A nanobody against a streptococcal PaaI family thioesterase

The target is a PaaI family thioesterase from Streptococcus: MKDLKLTQIVAFDNAIIEEVGEGHVLVSTVVGQQSLNIYGHAHGGYLFTLCDEVSGLTAMTVGCDTVTIQSNINYLKAAKVGQKLWIQSNMLHNGRTTKVIEVTIKNEGANLLVKGTFTMFVTGLRDSKEDEV

The starting nanobody, numbered sequentially along its chain: QVQLVESGGGLVQAGGSLRLSCTASGRTSSLFATAWFRQAPGKEREFLATVLLKSGNTYYMDSVKGRFTISRDKGKNTVYLQMDSLKPEDTAVYYCTAWDRRPSRDPYWGQGTQVTVSS

The two are predicted to dock like this:
């Protein structure tokens, strides 16, 4: 029988929130060795985690705590170790109980690597600060 | 729609300097970043530097860090690449690109400007 082993994945070791606005967030990160699949490319779960986290941050920009209840993601081009990634979001629907957020990951060449849509369910309102996001 | 026009290219001696400009026109309010790339004959297009248009934060490829400086003029929708200590291997067509804040939009590209560094 073949030896199977699980890959250890780290997602947020170097991610930076670059820009925040109402209904949009920009994050940058560099693909690290601990974020690769068995084929040496960025793991799909790592890329998904980046998109899901940014979707949650995007909901926070409009004053909401949320959980993800649905997502769709397409992996369009591989990302390799050492590449700088740009994760961009935009809120498509800002409902009282649900938010729909579009997220992409692009490389330095502006090539689209990942496209996802996340539906977030509101679990509460943020009341900690009145500062802009 | 956004249009990008590069300028400032030309012939310069090794060790010299050039300043490239990238001016954006059209619906520029949705742009979040401008970047510079270059492409030498027979080589792939190479990323050089990026500036975020709102924050002014900058990012550089290691090979040009310390020699090239990207900056912006918010009032004129213009981004600059100051290139110092130029080397013959910097000879290339230099392109600017601008990225839309809306994730599904493709980047905009300029037509390029030639930089030639003579020994």
């Amino acid at each position: 029988m073949k030896d199977l082993k699980l890959t250890q994945i780290v997602a947020f070791d170097n991610a930076i929130i670059e820009e925040v606005g109402e209904g949009h967030v920009l994050v940058s990160t560099v693909v690290g060795q601990q974020s690769l699949n068995i084929y040496g490319h960025a793991h799909g779960g790592y890329l998904f985690t980046l998109c899901d986290e940014v979707s949650g941050l995007t909901a926070m920009t409009v004053g909401c705590d949320t959980v993800t209840i649905q997502s769709n993601i397409n992996y369009l081009k591989a990302a390799k170790v050492g590449q700088k990634l740009w994760i961009q979001s935009n809120m498509l629907h800002n409902g009282r109980t649900t938010k729909v957020i579009e997220v992409t990951i692009k490389n330095e060449g502006a090539n689209l690597l990942v496209k996802g849509t996340f539906t977030m369910f509101v679990t509460g309102l943020r009341d900690s600060k009145e500062d802009e996001v | 729609q956004v249009q990008l026009v590069e300028s400032g290219g030309g012939l310069v001696q090794a060790g010299g300097s050039l300043r490239l400009s990238c001016t954006a026109s059209g619906r520029t309010s949705s742009l979040f970043a401008t970047a510079w790339f270059r492409q030498a004959p027979g080589k792939e297009r190479e990323f050089l530097a990026t500036v975020l248009l709102k924050s002014g934060n900058t990012y550089y490829m290691d090979s040009v860090k310390g020699r090239f400086t990207i900056s912006r003029d918010k009032g004129k929708n213009t981004v600059y690449l100051q290139m110092d200590s130029l080397k013959p291997e910097d000879t290339a067509v230099y392109y600017c690109t601008a990225w839309d804040r809306r994730p599904s939009r493709d980047p905009y590209w300029g037509q390029g400007t030639q930089v030639t560094v003579s020994s």

Every structure and binding outcome here is computed, and none has been measured.

Round 1. Carrying p.Tyr59Arg + p.Arg101Asp, the binder is predicted to bind far more weakly than the starting design, which remains the baseline. In that design, Tyr59 of CDR2 hydrogen-bonds to target Glu18 and lies against Lys84 and Trp86. Arg101 of CDR3 forms a salt bridge with target Glu19, touches His24 and makes a backbone hydrogen bond to Gln88. The variant cannot be placed reliably on the target. Losing an aromatic ring and bringing an acid near Glu19 could both be costly, but their effects cannot be separated.

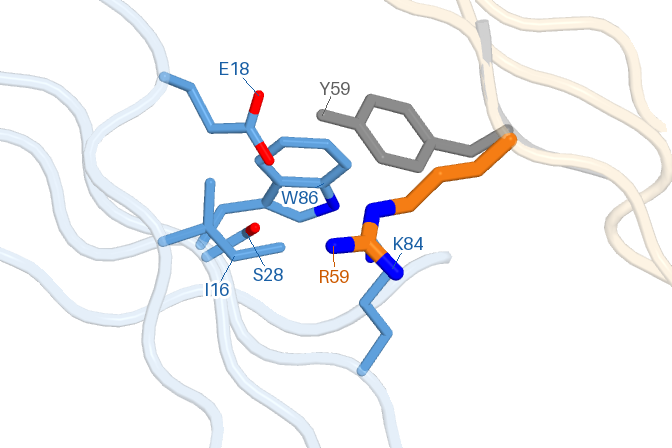
The p.Tyr59Arg change is laid onto the earlier pose, with the old side chain gray, the new one orange and target residues, including Glu18, Lys84 and Trp86, blue. Only one of the repeated predictions is pictured each time, with dashes for its possible hydrogen bonds; the text follows the consensus of the predictions, so the two can differ.

Round 2. Under p.Asn57Pro, the predicted affinity falls far below the baseline, and the change is dropped. Asn57 of CDR2 only grazes target Glu18, yet the proline variant has no dependable binding pose. With so little contact to lose, the likelier cause lies in the loop itself, since proline restricts the backbone and removes its amide hydrogen.

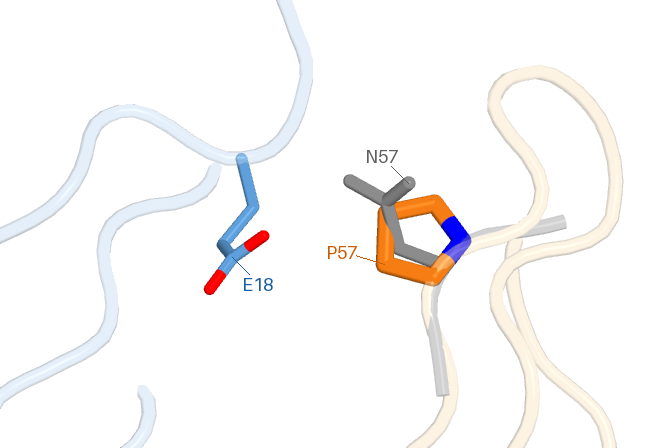
The p.Asn57Pro change is shown beside target Glu18.

Round 3. For p.Phe32Trp + p.Asn57Arg, the computed verdict is beneficial, and both changes enter the baseline. In CDR1, Trp32 rests on target Leu26 and Gln88, as phenylalanine did. In CDR2, the longer, positively charged Arg57 turns a marginal contact with target Glu18 into close packing and a salt bridge. This charge pairing is a plausible source of the gain, although neither change is tested alone.

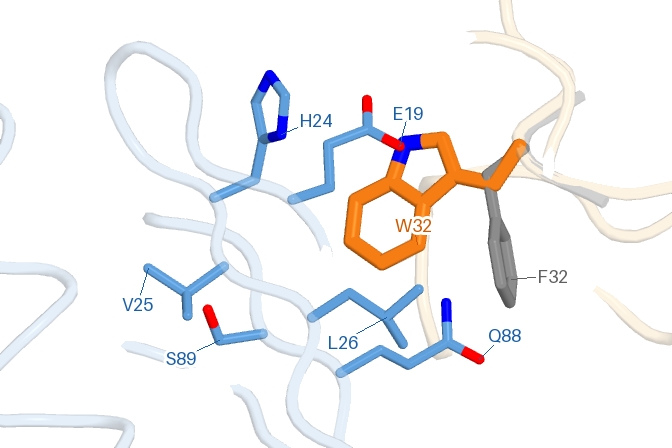
The p.Phe32Trp change is shown among target residues including Glu19, His24, Leu26 and Gln88.

Round 4. If the binder takes on p.Pro103Arg + p.Ser104Ala, its engagement with the target is expected to be severely impaired, so the baseline stands. Pro103 of CDR3 nestles among target Gln88, Ser89, Asn90, Glu102 and Thr104, and its backbone hydrogen-bonds to Lys106. Binder Ser104 only brushes target Glu102 and Lys115 in this baseline. The variant yields no trustworthy pose, perhaps because a long, flexible arginine cannot replace a compact ring in so close a fit. The serine replacement may also contribute.

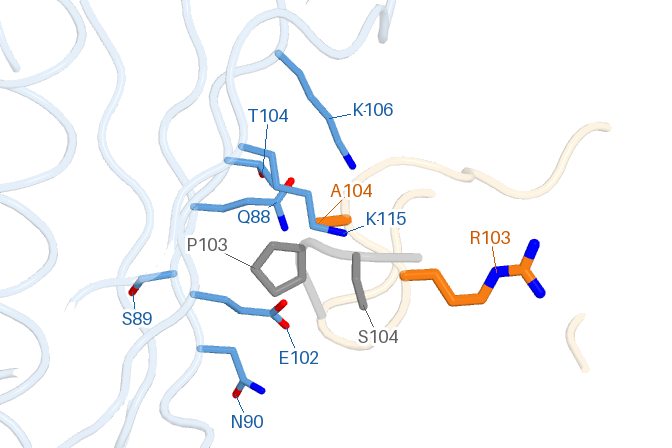
The p.Pro103Arg + p.Ser104Ala variant is laid onto the earlier pose near target Gln88, Asn90, Glu102, Thr104, Lys106 and Lys115.

Round 5. Carrying p.Ala33Leu, the binder is improved in predicted binding and becomes the new baseline. Ala33 of CDR1 makes no consistent contact, whereas leucine reaches target Trp86. Binder Trp99 also gains a contact with target Lys106. This single change suggests that the broad indole ring of Trp86 offers nonpolar surface that a methyl group is too short to cover.

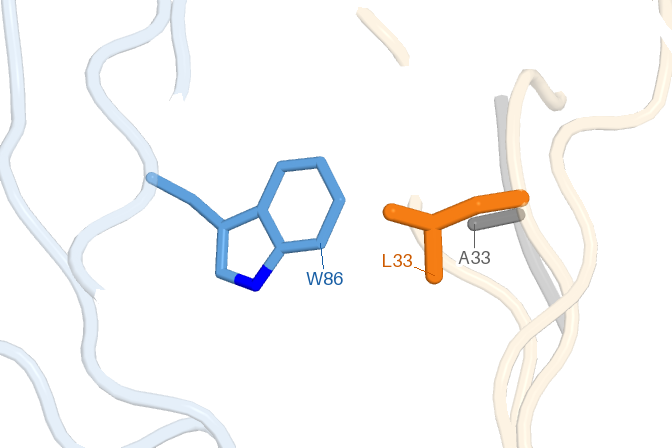
The p.Ala33Leu change is shown beside target Trp86.

Round 6. Under p.Leu52Phe + p.Arg101Gln, the modelled affinity moves downward, and the baseline is kept. Leu52 of CDR2 sits against target Glu18 and Trp86, and phenylalanine extends this to Glu19 and Leu26. In CDR3, Gln101 keeps the arginine's packing against target His24 and its backbone bond to Gln88, while adding a hydrogen bond to His24. These richer contacts do not explain the decline. Crowding by the ring and the loss of a positive charge near acidic target residues are both possible.

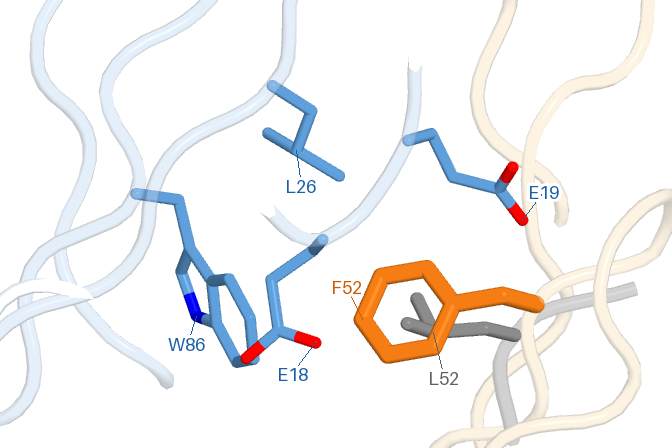
The p.Leu52Phe change is shown with target Glu18, Glu19, Leu26 and Trp86.

Round 7. The prediction for p.Trp32Ile + p.Arg105Ala is favorable, and both changes are carried forward. In the preceding baseline, Trp32 of CDR1 has spread over target Glu19, His24, Val25, Leu26 and Gln88, while isoleucine meets only Leu26 and Gln88. Position 105 of CDR3 just skims target Lys106 as either arginine or alanine. The contacts give no clear reason for the gain. A compact aliphatic group may suit Leu26, or removing a positive charge near Lys106 may ease repulsion.

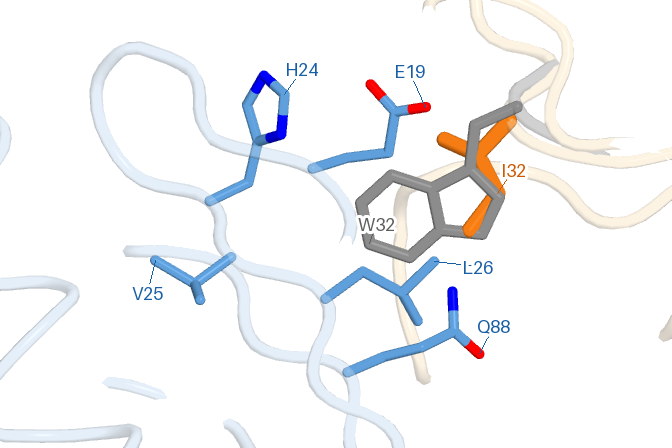
The p.Trp32Ile change is shown with target Glu19, His24, Val25, Leu26 and Gln88.

Round 8. If the binder takes on p.Leu52Phe + p.Pro103Arg, its engagement is predicted to be greatly weakened, and neither change is kept. The baseline holds Leu52 of CDR2 against target Glu18 and Trp86, and Pro103 of CDR3 against the strands bearing target Gln88 and Thr104. The variant finds no convincing placement. Both variants containing Arg103 behave this way, whereas Phe52 allowed a pose in round 6, which casts suspicion on the proline replacement without isolating it.

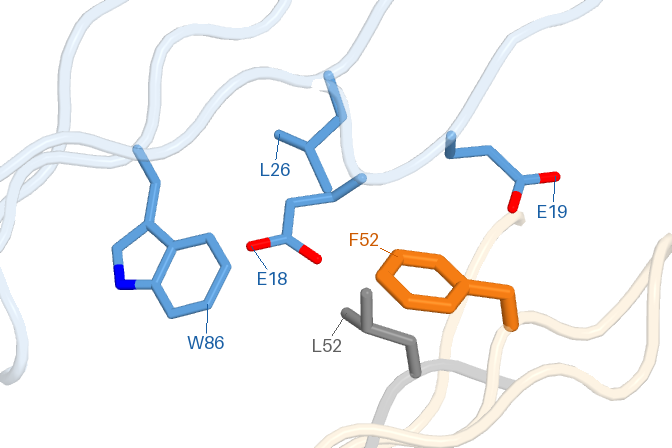
The p.Leu52Phe change is drawn near target Glu18, Glu19, Leu26 and Trp86.

Round 9. Carrying p.Tyr59Phe + p.Pro107Ile, the binder is essentially unchanged in predicted binding, so the baseline stays. Without its hydroxyl, residue 59 of CDR2 loses its hydrogen bond and packing with target Glu18 but still lies against Lys84 and Trp86. In CDR3, Ile107 packs against target Lys106 and Ala110, where proline scarcely reached Ala110. Framework Phe37 loses contact with target Glu108. Either gains and losses offset each other, or the ring at position 59 matters more than its hydroxyl.

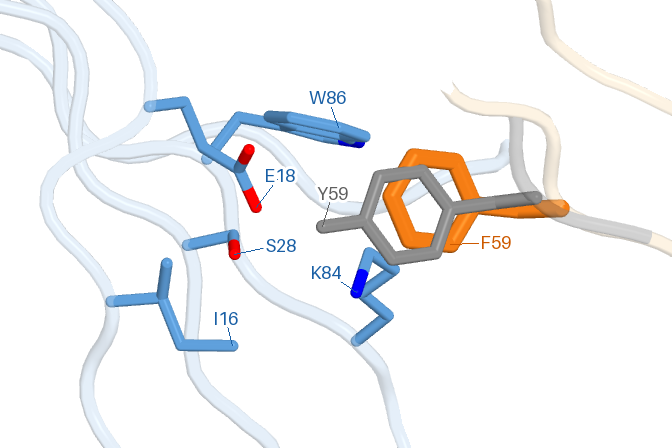
The p.Tyr59Phe change is shown with target Ile16, Glu18, Ser28, Lys84 and Trp86.

Round 10. Under p.Ile32Pro, the computed affinity hardly moves, and isoleucine is retained. Its packing against target Leu26 and Gln88 gives way to glancing contacts with those residues and Glu19, and binder Phe37 again parts from target Glu108. Close packing at this CDR1 position therefore seems dispensable, in keeping with the earlier acceptance of isoleucine in place of tryptophan.

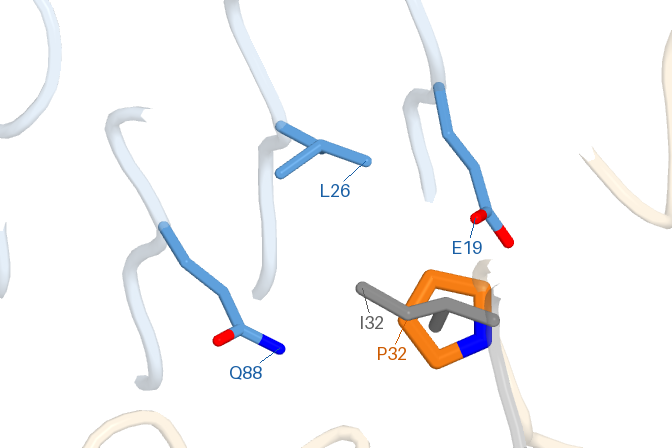
The p.Ile32Pro change is shown with target Glu19, Leu26 and Gln88.

Round 11. For p.Leu33Asn, the modelled effect is detrimental, and leucine stays in the baseline. The contact between this CDR1 position and target Trp86 disappears, and asparagine finds no stable partner. Asparagine is close to leucine in shape but polar. Together with the alanine comparison, this suggests that the position needs both reach and a hydrophobic surface.

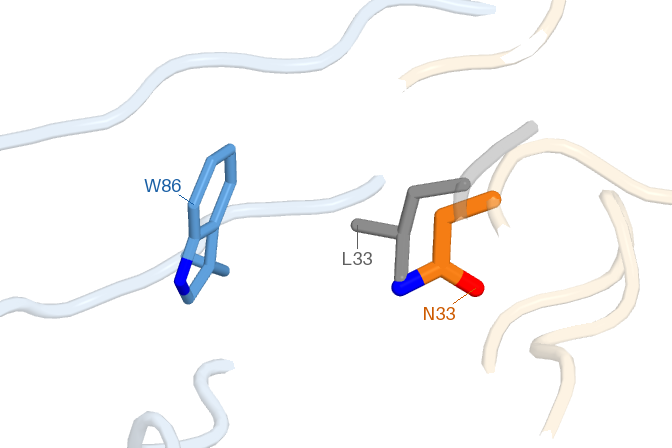
The p.Leu33Asn change is shown beside target Trp86.

Round 12. If the binder takes on p.Leu52Ile + p.Lys54Arg, its engagement is expected to be preserved at about the same level, leaving the baseline in place. Within CDR2, Ile52 keeps the contacts with target Glu18 and Trp86. Lys54 leans on target Glu19, and arginine adds a salt bridge there and a hydrogen bond to the backbone of Val20. Binder Phe37 loses its contact with target Glu108. The new polar bonds bring no evident net gain, possibly because they replace bonds to water.

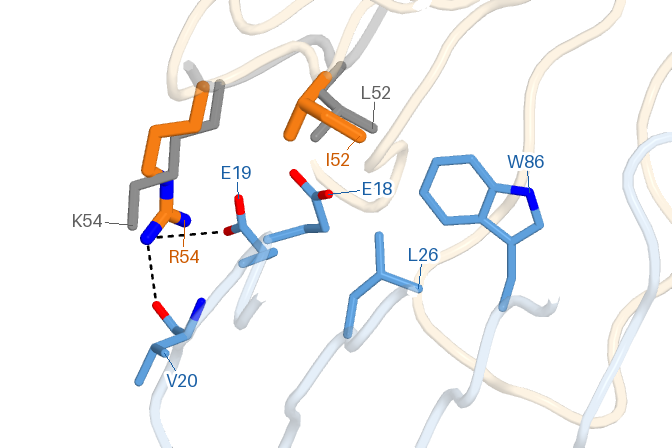
The p.Leu52Ile + p.Lys54Arg changes are shown with target Glu18, Glu19, Val20, Leu26 and Trp86.

Round 13. Carrying p.Arg102Trp, the binder is predicted to bind about as well as the baseline, which is kept. Arg102 of CDR3 lightly touches target Gln88 and Asn90. Tryptophan settles against Asn90, and binder Ala105 gains a backbone hydrogen bond to target Lys106. A large ring on a polar side chain may bury too little nonpolar surface to matter.

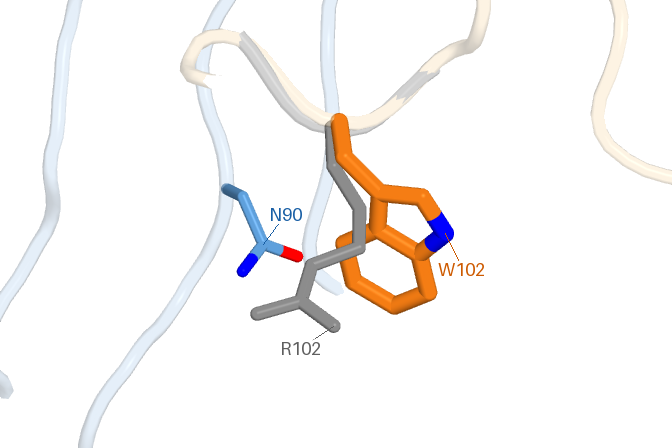
The p.Arg102Trp change is shown beside target Asn90.

Round 14. Under p.Arg101Thr, the predicted affinity stays about level, and the change is not adopted. In this baseline, Arg101 of CDR3 rests on target His24 and lacks its original salt bridge. Threonine trades that contact for a backbone hydrogen bond to target Gln88, while binder Ile32 exchanges target Gln88 for Glu19. A positive charge at position 101 thus appears unnecessary here, which tentatively points to Phe52 as the liability in round 6.

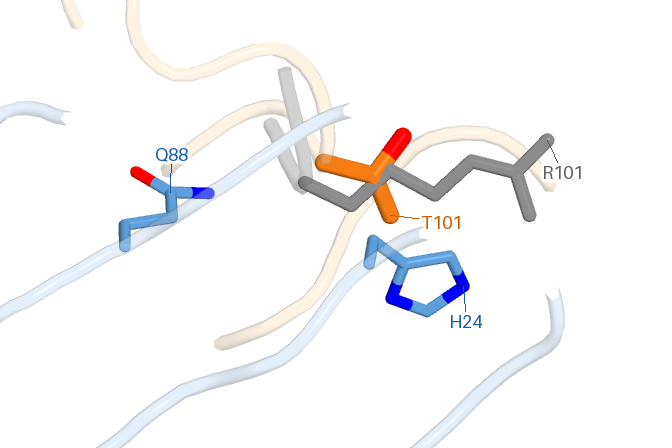
The p.Arg101Thr change is shown with target His24 and Gln88.

Round 15. For p.Leu52Arg + p.Leu53Phe, the computed verdict is strongly detrimental, and the baseline holds. In CDR2, Arg52 keeps leucine's contacts with target Glu18 and Trp86, reaches Glu19 and forms a salt bridge with Glu18. Binder residue 53 only grazes Glu19 before and after. Elsewhere, binder Ile32 gains target Glu19, but binder Tyr59 loses its hydrogen bond and packing with Glu18, and Phe37 loses target Glu108. Arg52 may compete for a glutamate already served by binder Arg57 and Tyr59, though a cost from Phe53 cannot be excluded.

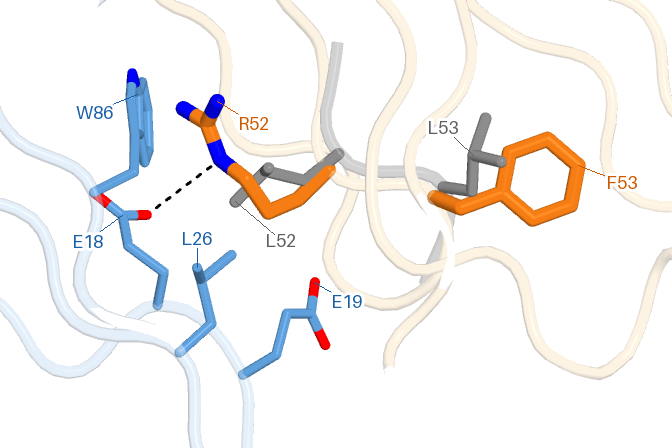
The p.Leu52Arg + p.Leu53Phe changes are shown with target Glu18, Glu19, Leu26 and Trp86.

Round 16. If the binder takes on p.Lys54Met + p.Asp100Lys, its engagement is predicted to be impaired, and both changes are set aside. Met54 of CDR2 still touches target Glu19 but lacks lysine's complementary charge. Lys100 of CDR3 keeps aspartate's backbone hydrogen bond to target Gln88. Meanwhile, binder Leu33 loses contact with target Trp86, as position 33 did in round 11. That indirect loss may explain the decline, but it cannot be assigned to either change.

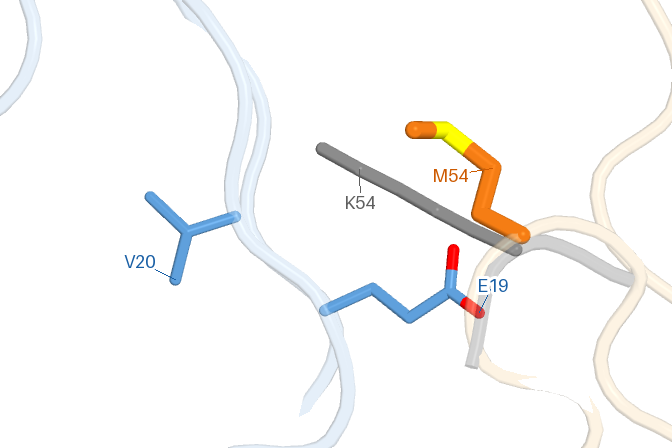
The p.Lys54Met change is shown with target Glu19 and Val20.

The best design overall is the baseline from round 7, which differs from the start by p.Phe32Ile + p.Ala33Leu + p.Asn57Arg + p.Arg105Ala. Its interface is modelled with confidence, and it is predicted to bind far better than the starting nanobody.

Its sequence is: QVQLVESGGGLVQAGGSLRLSCTASGRTSSLILTAWFRQAPGKEREFLATVLLKSGRTYYMDSVKGRFTISRDKGKNTVYLQMDSLKPEDTAVYYCTAWDRRPSADPYWGQGTQVTVSS

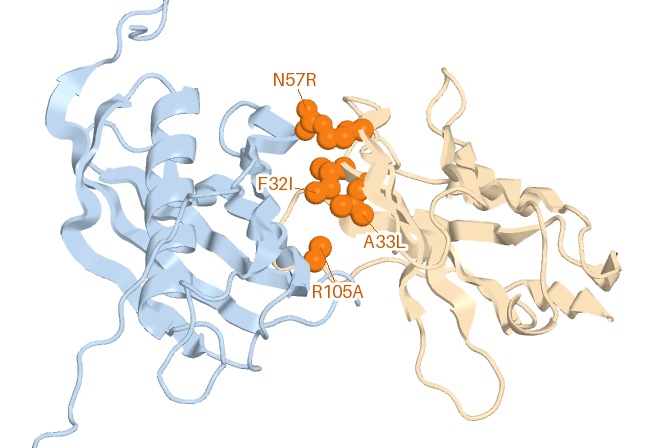
The final complex is shown with the target pale blue, the binder pale orange and the side chains that differ from the start as orange spheres.

The predictions favor a binder that surrounds target Trp86 with largely nonpolar surface, supplied here by Leu33, Thr50, Leu52, Tyr59 and Trp99. The clearest evidence is at binder position 33, where leucine outperforms both alanine and asparagine. Paired changes suggest leucine or isoleucine at 52, an aromatic ring at 59, arginine at 57 facing target Glu18, and lysine or arginine at 54 facing Glu19. They also support keeping Pro103 seated on the target's strands, with its backbone bond to Lys106. Framework Phe37 and Phe47 meet the target loop at Glu108, and the backbone of binder Asp100 holds target Gln88, though the value of these contacts is not isolated.

Binder positions 32, 101 and 102 appear more tolerant. The predictions disfavor proline at 57 and, less certainly because these changes come in pairs, arginine at 59 or 103, phenylalanine or arginine at 52, aspartate at 101, and methionine at 54 together with lysine at 100. Added contacts alone do not ensure better predicted binding, and the favored designs keep the packing around target Trp86 and a charged partner for Glu18.